# Fitting a minibinder to a Pseudomonas DUF7673 protein

The binder covers a largely helical surface of a DUF7673 domain-containing protein from Pseudomonas, where nonpolar side chains lie beside a loop with accessible backbone. All structures and binding outcomes here are computed, and none comes from an experiment.

Target: MDMATRSALEHLLALAERDTTQSSKVANFLLAWWNAPENGGFDFADLYGLNQQTASCCGVVFSWIAQNGATPEAIGYAPRFRALALKWHGIK

Starting binder, 64 residues: MSESERKPEEALRSMKLLGKKGWSLEIEKDPEGNAIFILASKKETLPFYDADEFSKALIELANS

Predicted structure:
């Protein structure tokens, strides 16, 4: 994963770990990537509820996922995504 | 603008257009751990087992 994509992912993770109005939408984006059967999917309409920087980060990360087909586990983010799932859905 | 910079902008545009059309994203894993890309709407659910086919479908559905 290149530095630009990692920076975008770190922005999304930091926001999803908070409790702002955008945080739940970003968490759904990330968790639909990690484990949609357990966490649900991401409604693309929620992108309109994100500020421009955050929506742009979703575009960067999504484009990378679409090109590589990789999982958060494959890039070393499994513990952080597990904690995120616990925060929003109580899933271990 | 290089292709690597254009792809994220095209992806975001496509995702937003699909949002207006009622689409959602799910990503599942096959038994071997490979990604299965799923585009879902009220009318249909479309699985893609290949990243390139998924990327093409995303753009085509957004622009249809």
């Amino acid at each position: 994963m290149d530095m630009a994509t990692r920076s975008a992912l770190e922005h999304l993770l930091a926001l999803a770990e908070r409790d702002t109005t955008q945080s739940s939408k970003v968490a759904n984006f990330l968790l639909a990537w990690w484990n949609a059967p357990e966490n649900g999917g991401f409604d693309f309409a929620d992108l309109y509820g994100l500020n421009q920087q955050t929506a742009s980060c979703c575009g960067v990360v999504f484009s990378w996922i679409a090109q590589n087909g990789a999982t958060p586990e494959a890039i070393g983010y499994a513990p952080r995504f597990r904690a995120l799932a616990l925060k929003w859905h109580g899933i271990k | 603008m290089s292709e690597s910079e254009r792809k994220p902008e095209e992806a975001l545009r496509s995702m937003k257009l699909l949002g207006k059309k009622g689409w959602s994203l799910e990503i599942e894993k096959d038994p071997e751990g490979n990604a299965i890309f799923i585009l879902a709407s009220k009318k249909e659910t479309l699985p893609f087992y290949d990243a390139d086919e998924f990327s093409k479908a995303l753009i085509e559905l957004a622009n249809s």

Mutations always refer to the binder. Each design is made from, and compared with, the best so far, called the reference.

## 1. K16G/I27L

K16, in helix 1, touches target L47 and Y48. I27, in strand 1, lies against target W33 and shares a backbone hydrogen bond with A32. Is K16G/I27L predicted to make a better binder?

Result: No, a far worse one. L27 adds a backbone bond to target A36, but G16 retains only its backbone bond to Y48. Glycine probably sacrifices both packing and helix stability.

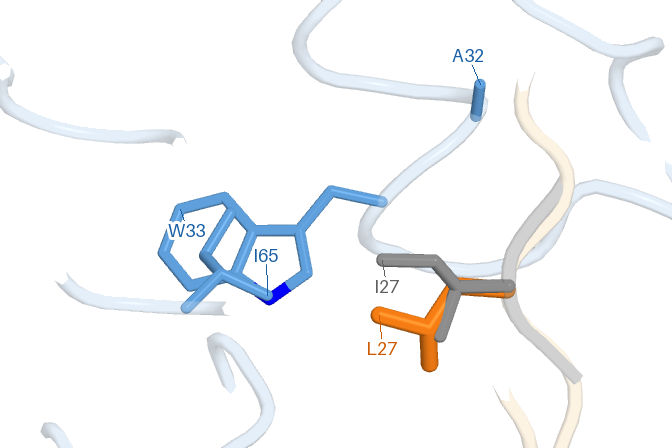
I27L near target A32, W33 and I65, with old side chains gray, new ones orange and target residues blue. In every panel, a dashed line is a polar contact in that particular model; the text goes by what most predictions agree on, which may be fewer bonds.

## 2. G19W/E28L

G19, in helix 1, grazes target F44 and A45, while E28, in strand 1, touches target P37. Does G19W/E28L leave predicted affinity intact?

Result: No, it drops sharply, and the binder cannot be placed reliably. Tryptophan may not fit where glycine approaches the target.

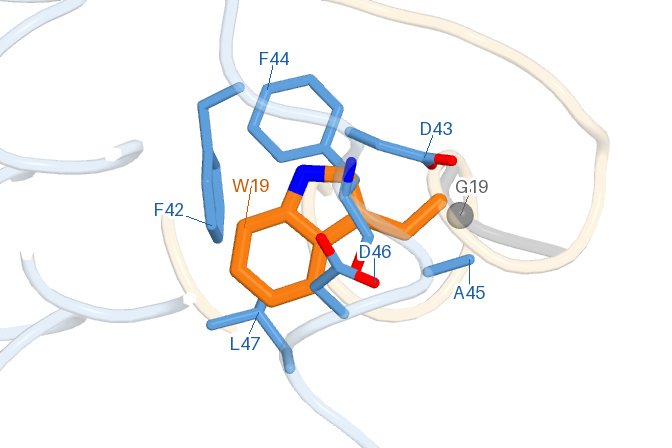
G19W, overlaid on the reference pose, near target F42 through L47.

## 3. K7F/P8Q

In helix 1, K7 brushes target S63 and Q67, and P8 contacts V60 and S63. What is the predicted binding outcome of K7F/P8Q?

Result: An improvement, making this the reference. F7 rests against target S63 and Q67, Q8 keeps V60, and binder L12 reaches target G59. The ring's broad face and the removal of a helical proline could both help.

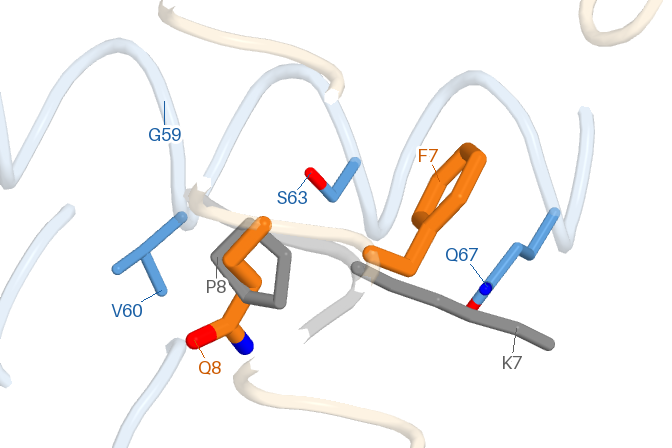
K7F/P8Q near target G59, V60, S63 and Q67.

## 4. L12P/F54L

L12, in helix 1, covers target A55 and G59. F54, in helix 2, covers target F62 and A66. Is the modelled effect of L12P/F54L positive, negative or null?

Result: Strongly negative, with no trustworthy pose. Proline probably disrupts helix 1, and leucine may fill less of the space beside target F62.

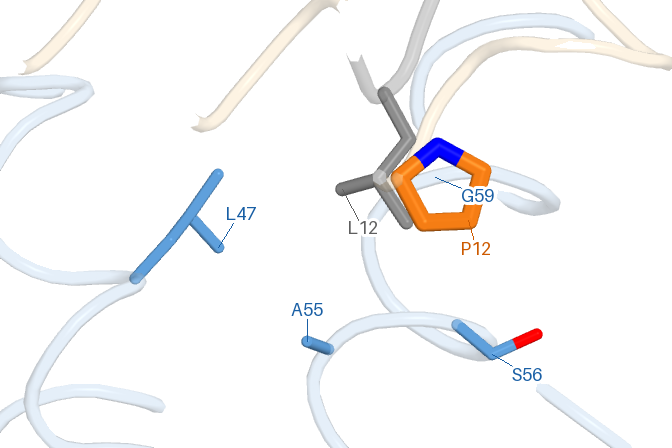
L12P near target L47, A55, S56 and G59.

## 5. L12F/K16F

L12 meets target A55 and G59, and K16, a turn further along, meets L47 and Y48. Does L12F/K16F cost any predicted binding?

Result: No, it gains binding and becomes the reference. F12 adds target S56, while F16 preserves lysine's contacts. Binder S4 now hydrogen-bonds to target Q67, F7 reaches A66, and Q8 reaches S63. The rings may seat the whole helix better.

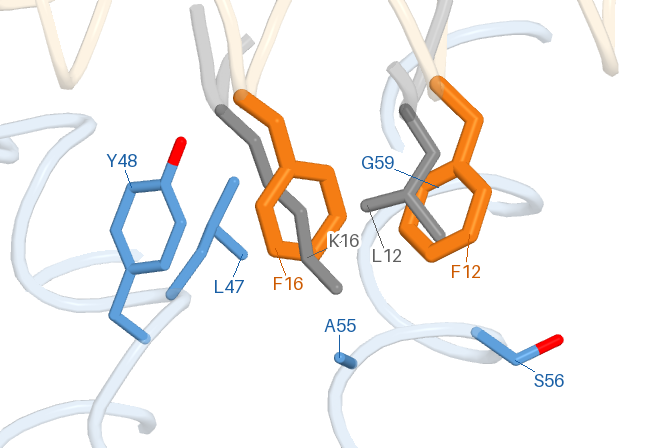
L12F/K16F near target L47, Y48, A55, S56 and G59.

## 6. K29L/S55A

K29, in strand 1, touches target T71 and forms a salt bridge with E73. S55, in helix 2, hydrogen-bonds to the backbone of target A66. Should K29L/S55A give a better binder?

Result: No, the prediction is far worse. L29 shifts to target G69, the new alanine makes no lasting contact, and binder F7 loses target A66 and Q67. Neither replacement can supply the original polar interaction, which likely explains the loss.

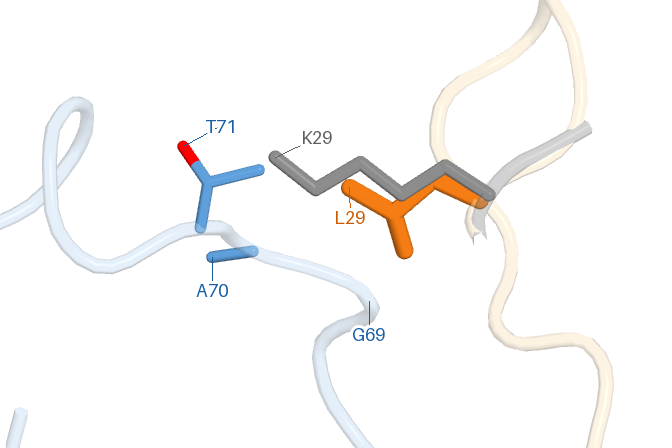
K29L near target G69, A70 and T71, with the old binder overlaid on the new pose.

## 7. F12H/L18I

In helix 1, F12 spans target A55, S56 and G59, and L18 touches F44. Does computed affinity survive F12H/L18I?

Result: No, it falls steeply. I18 still meets target F44, but H12 only skims its patch. The smaller, more polar ring seems a poor cover for these small residues.

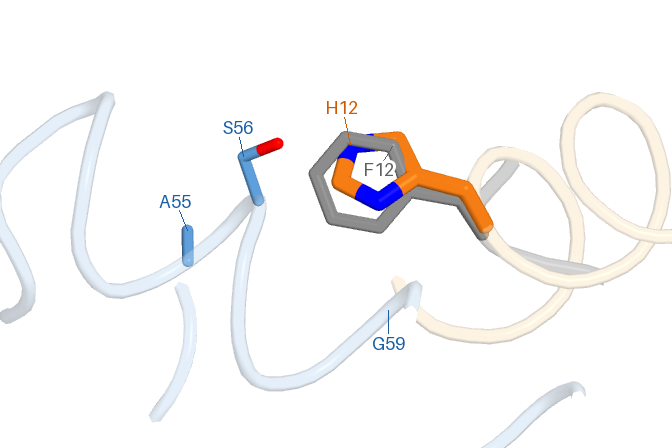
F12H near target A55, S56 and G59.

## 8. F16L/F54I

F16 lies against target L47 and Y48, and F54 against F62 and A66. What does the prediction give for F16L/F54I?

Result: A large reduction. L16 keeps the same partners, whereas I54 scarcely reaches its own, and binder S4 loses its bond to target Q67. Removing the ring at 54 looks the likelier cause.

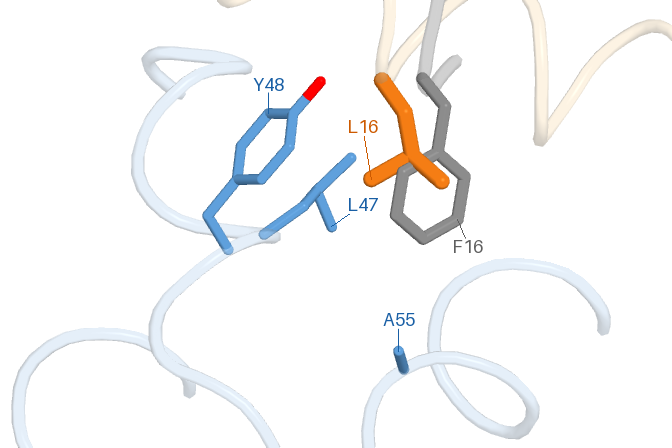
F16L near target L47, Y48 and A55.

## 9. G19M/E28T

G19 sits close to target F44 and A45, and E28 touches P37. Is the expected effect of G19M/E28T positive, negative or null?

Result: Strongly negative, with no dependable pose. Even a flexible side chain may be too large at 19, though position 28 again changes alongside it.

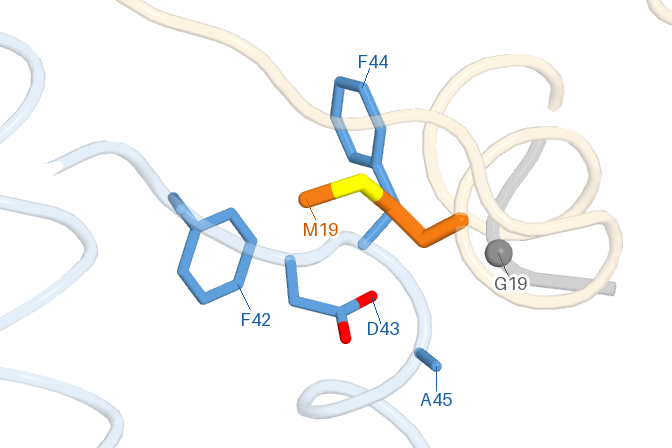
G19M, overlaid on the reference pose, near target F42, D43, F44 and A45.

## 10. F12W/G33L

F12 covers target A55, S56 and G59, while G33, in strand 2, grazes T71. Is F12W/G33L predicted to cost binding?

Result: Yes, a great deal. W12 holds only target G59, and L33 remains marginal, although binder K29 gains a bond to the backbone of target W34. Tryptophan may be too bulky to lie flat here.

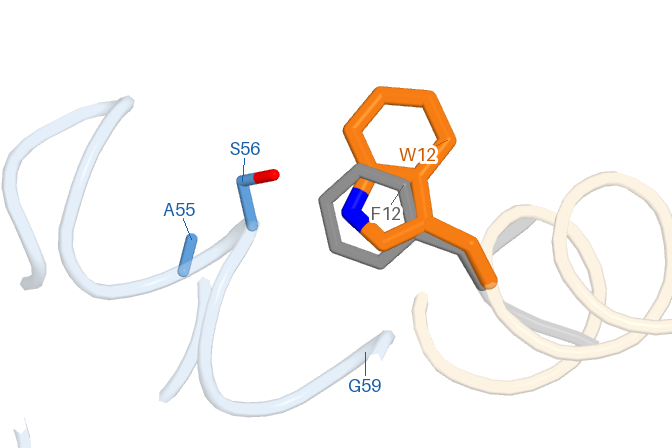
F12W near target A55, S56 and G59.

## 11. E26A/L58F

E26, in strand 1, touches target A36, and L58, in helix 2, touches F62. Would E26A/L58F be expected to give a better binder?

Result: Yes, and it becomes the reference. A26 makes only glancing contacts, F58 covers target A66 as well as F62, and binder M15 reaches target C58. Fuller nonpolar packing is a plausible reason, though removing glutamate could contribute.

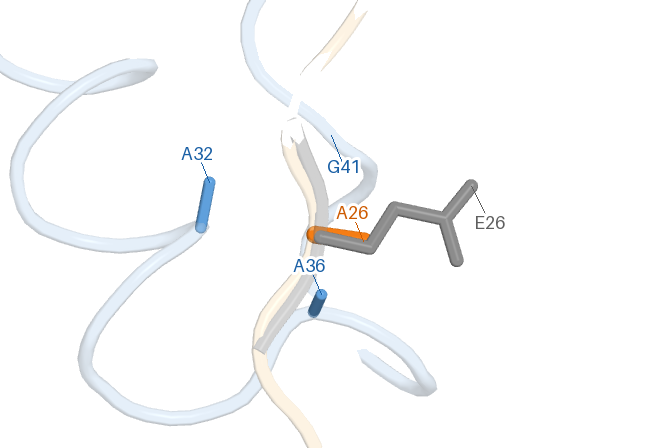
E26A near target A32, A36 and G41.

## 12. F12M/L25I

F12 spans target A55, S56 and G59. L25, in strand 1, contacts target F44 and F62 and pairs its backbone with F42. Does F12M/L25I preserve modelled affinity?

Result: No, it drops. I25 keeps its interactions and adds packing with target F42, but M12 loses G59, and binder A11 loses target F62 and S63. Methionine may support the helix less well than a flat ring.

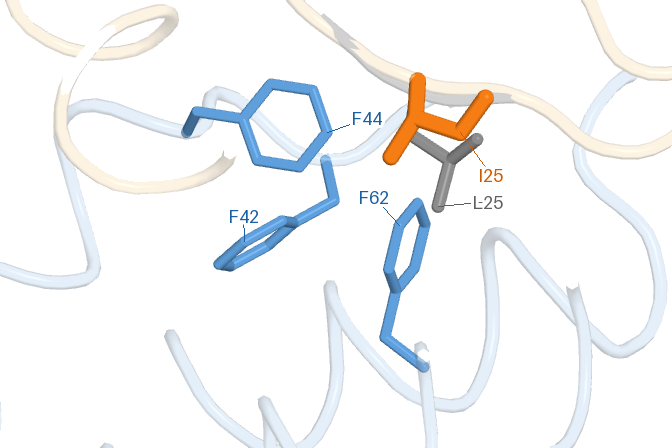
L25I near target F42, F44 and F62.

## 13. S4W/S24T

S4, in helix 1, hydrogen-bonds to target Q67. S24, in strand 1, brushes target F42, D43 and F44. What is the computed outcome of S4W/S24T?

Result: No meaningful shift, so the reference stays. W4 trades the bond for packing with target S63, W64 and Q67, and T24 settles against F42 and D43. Contacts lost by binder Q8 and A11 may offset these gains.

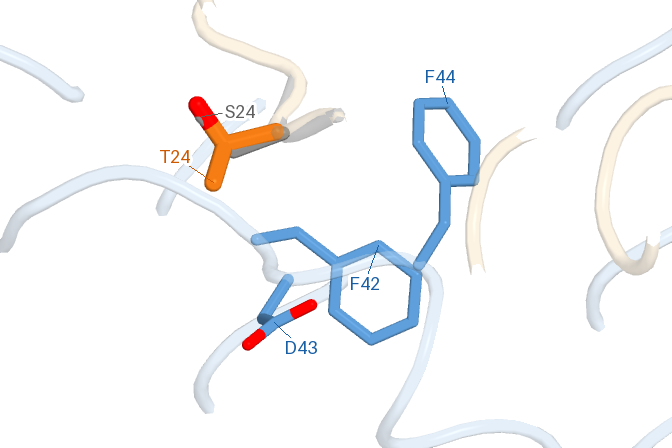
S24T near target F42, D43 and F44.

## 14. F7M/Q8E

In helix 1, F7 covers target S63, A66 and Q67, and Q8 meets V60 and S63. Is the predicted effect of F7M/Q8E positive, negative or null?

Result: Negative. E8 keeps both partners, but M7 retains only target Q67. Reduced coverage probably matters, though the added charge might too.

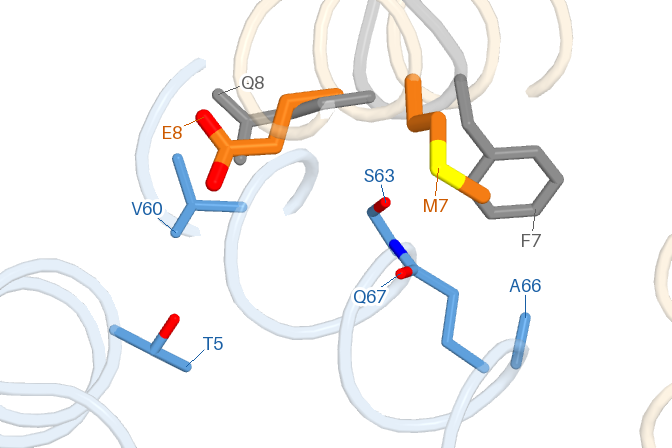
F7M/Q8E near target T5, V60, S63, A66 and Q67.

## 15. F16H/E28D

F16 contacts target L47 and Y48, and E28 contacts P37. Does F16H/E28D cost anything in modelled binding?

Result: No, binding holds, and the reference is unchanged. H16 loses target L47 but keeps its packing and backbone bond with Y48, while D28 still touches P37. Contact with Y48 may suffice here.

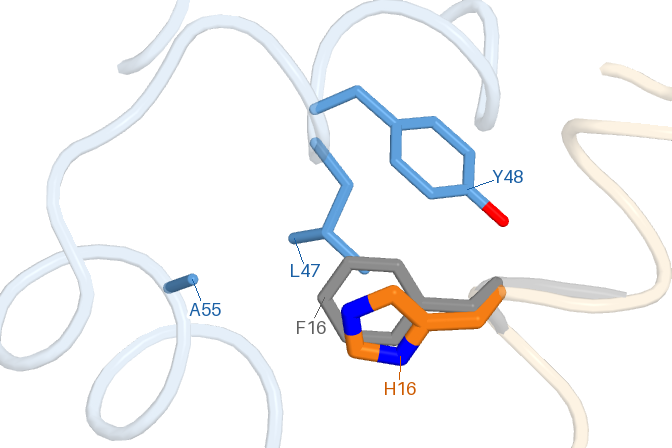
F16H near target L47, Y48 and A55.

## 16. L18I/E28K

L18 touches target F44, and E28 touches P37. Is L18I/E28K predicted to make a better binder?

Result: No, an equivalent one, which is not carried forward. Both residues keep their partners. Tolerance of these changes points toward F12H as the problem in design 7, and toward position 19 in designs 2 and 9.

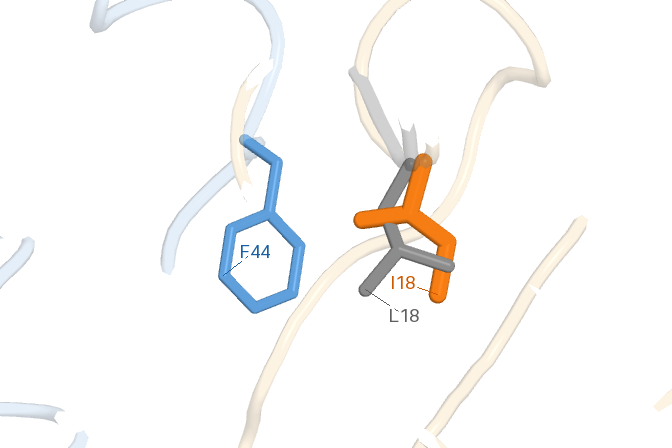
L18I near target F44.

## 17. G33K/F54Y

G33, in strand 2, has no steady contact with the target, while F54 covers target F62 and A66. Does G33K/F54Y leave expected affinity intact?

Result: No, it falls sharply, and no reliable pose emerges. Tyrosine may bury an unpaired hydroxyl, or the binder's fold may need glycine at 33.

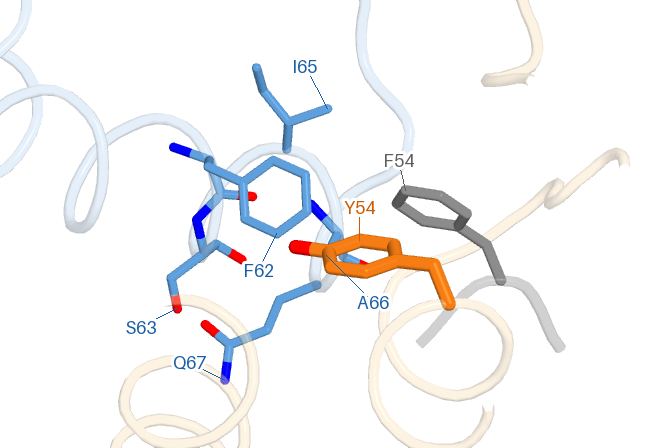
F54Y, overlaid on the reference pose, near target F62, S63, I65, A66 and Q67.

## 18. F7A/L18F

F7 spans target S63, A66 and Q67, and L18 meets F44. What is the predicted outcome of F7A/L18F?

Result: A large reduction. F18 still meets target F44, but A7 only grazes S63, and binder Q8 and A11 lose contacts. As with methionine, losing the ring at 7 seems to loosen the helix's hold.

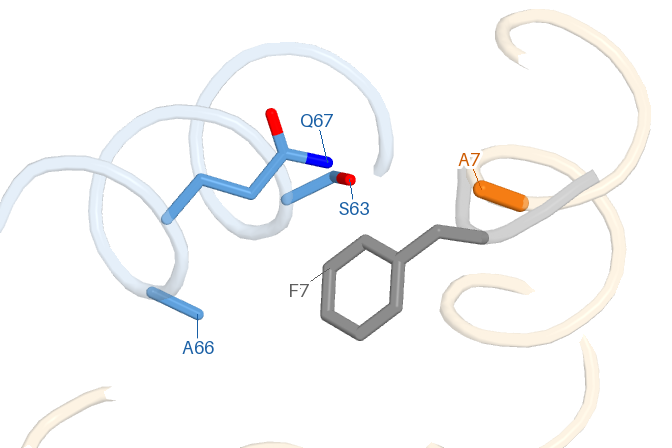
F7A near target S63, A66 and Q67.

## What the target wants

The best is design 11, carrying K7F/P8Q/L12F/K16F/E26A/L58F. It is predicted to bind far better than the start, with a confidently modelled interface.

Final binder: MSESERFQEEAFRSMFLLGKKGWSLAIEKDPEGNAIFILASKKETLPFYDADEFSKAFIELANS

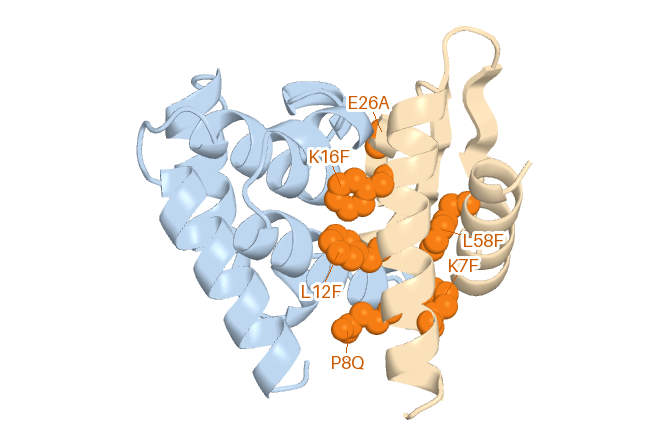
The final complex, with the target pale blue, the binder pale orange and mutated side chains as orange spheres.

Mutations come in pairs, so individual preferences are inferred. The predictions favor phenylalanine at binder positions 7 and 12, lying across the target helix from A55 to Q67, and at 54 and 58, over target F62 and A66. Nonpolar M15, L18, L25 and L39 of the binder gather around target F44, while position 16 accepts phenylalanine or histidine against target Y48.

They also favor keeping the backbone pairing of binder W23, L25 and I27, the salt bridge from K29 to target E73, and the hydrogen bond from S55 to target A66. Binder positions 4, 24 and 28 appear more forgiving. The changes to avoid are replacing the glycines at 19 and 33, putting proline or glycine into the contact face of helix 1, and exchanging the rings at 7, 12 or 54, even for other aromatics at the latter two.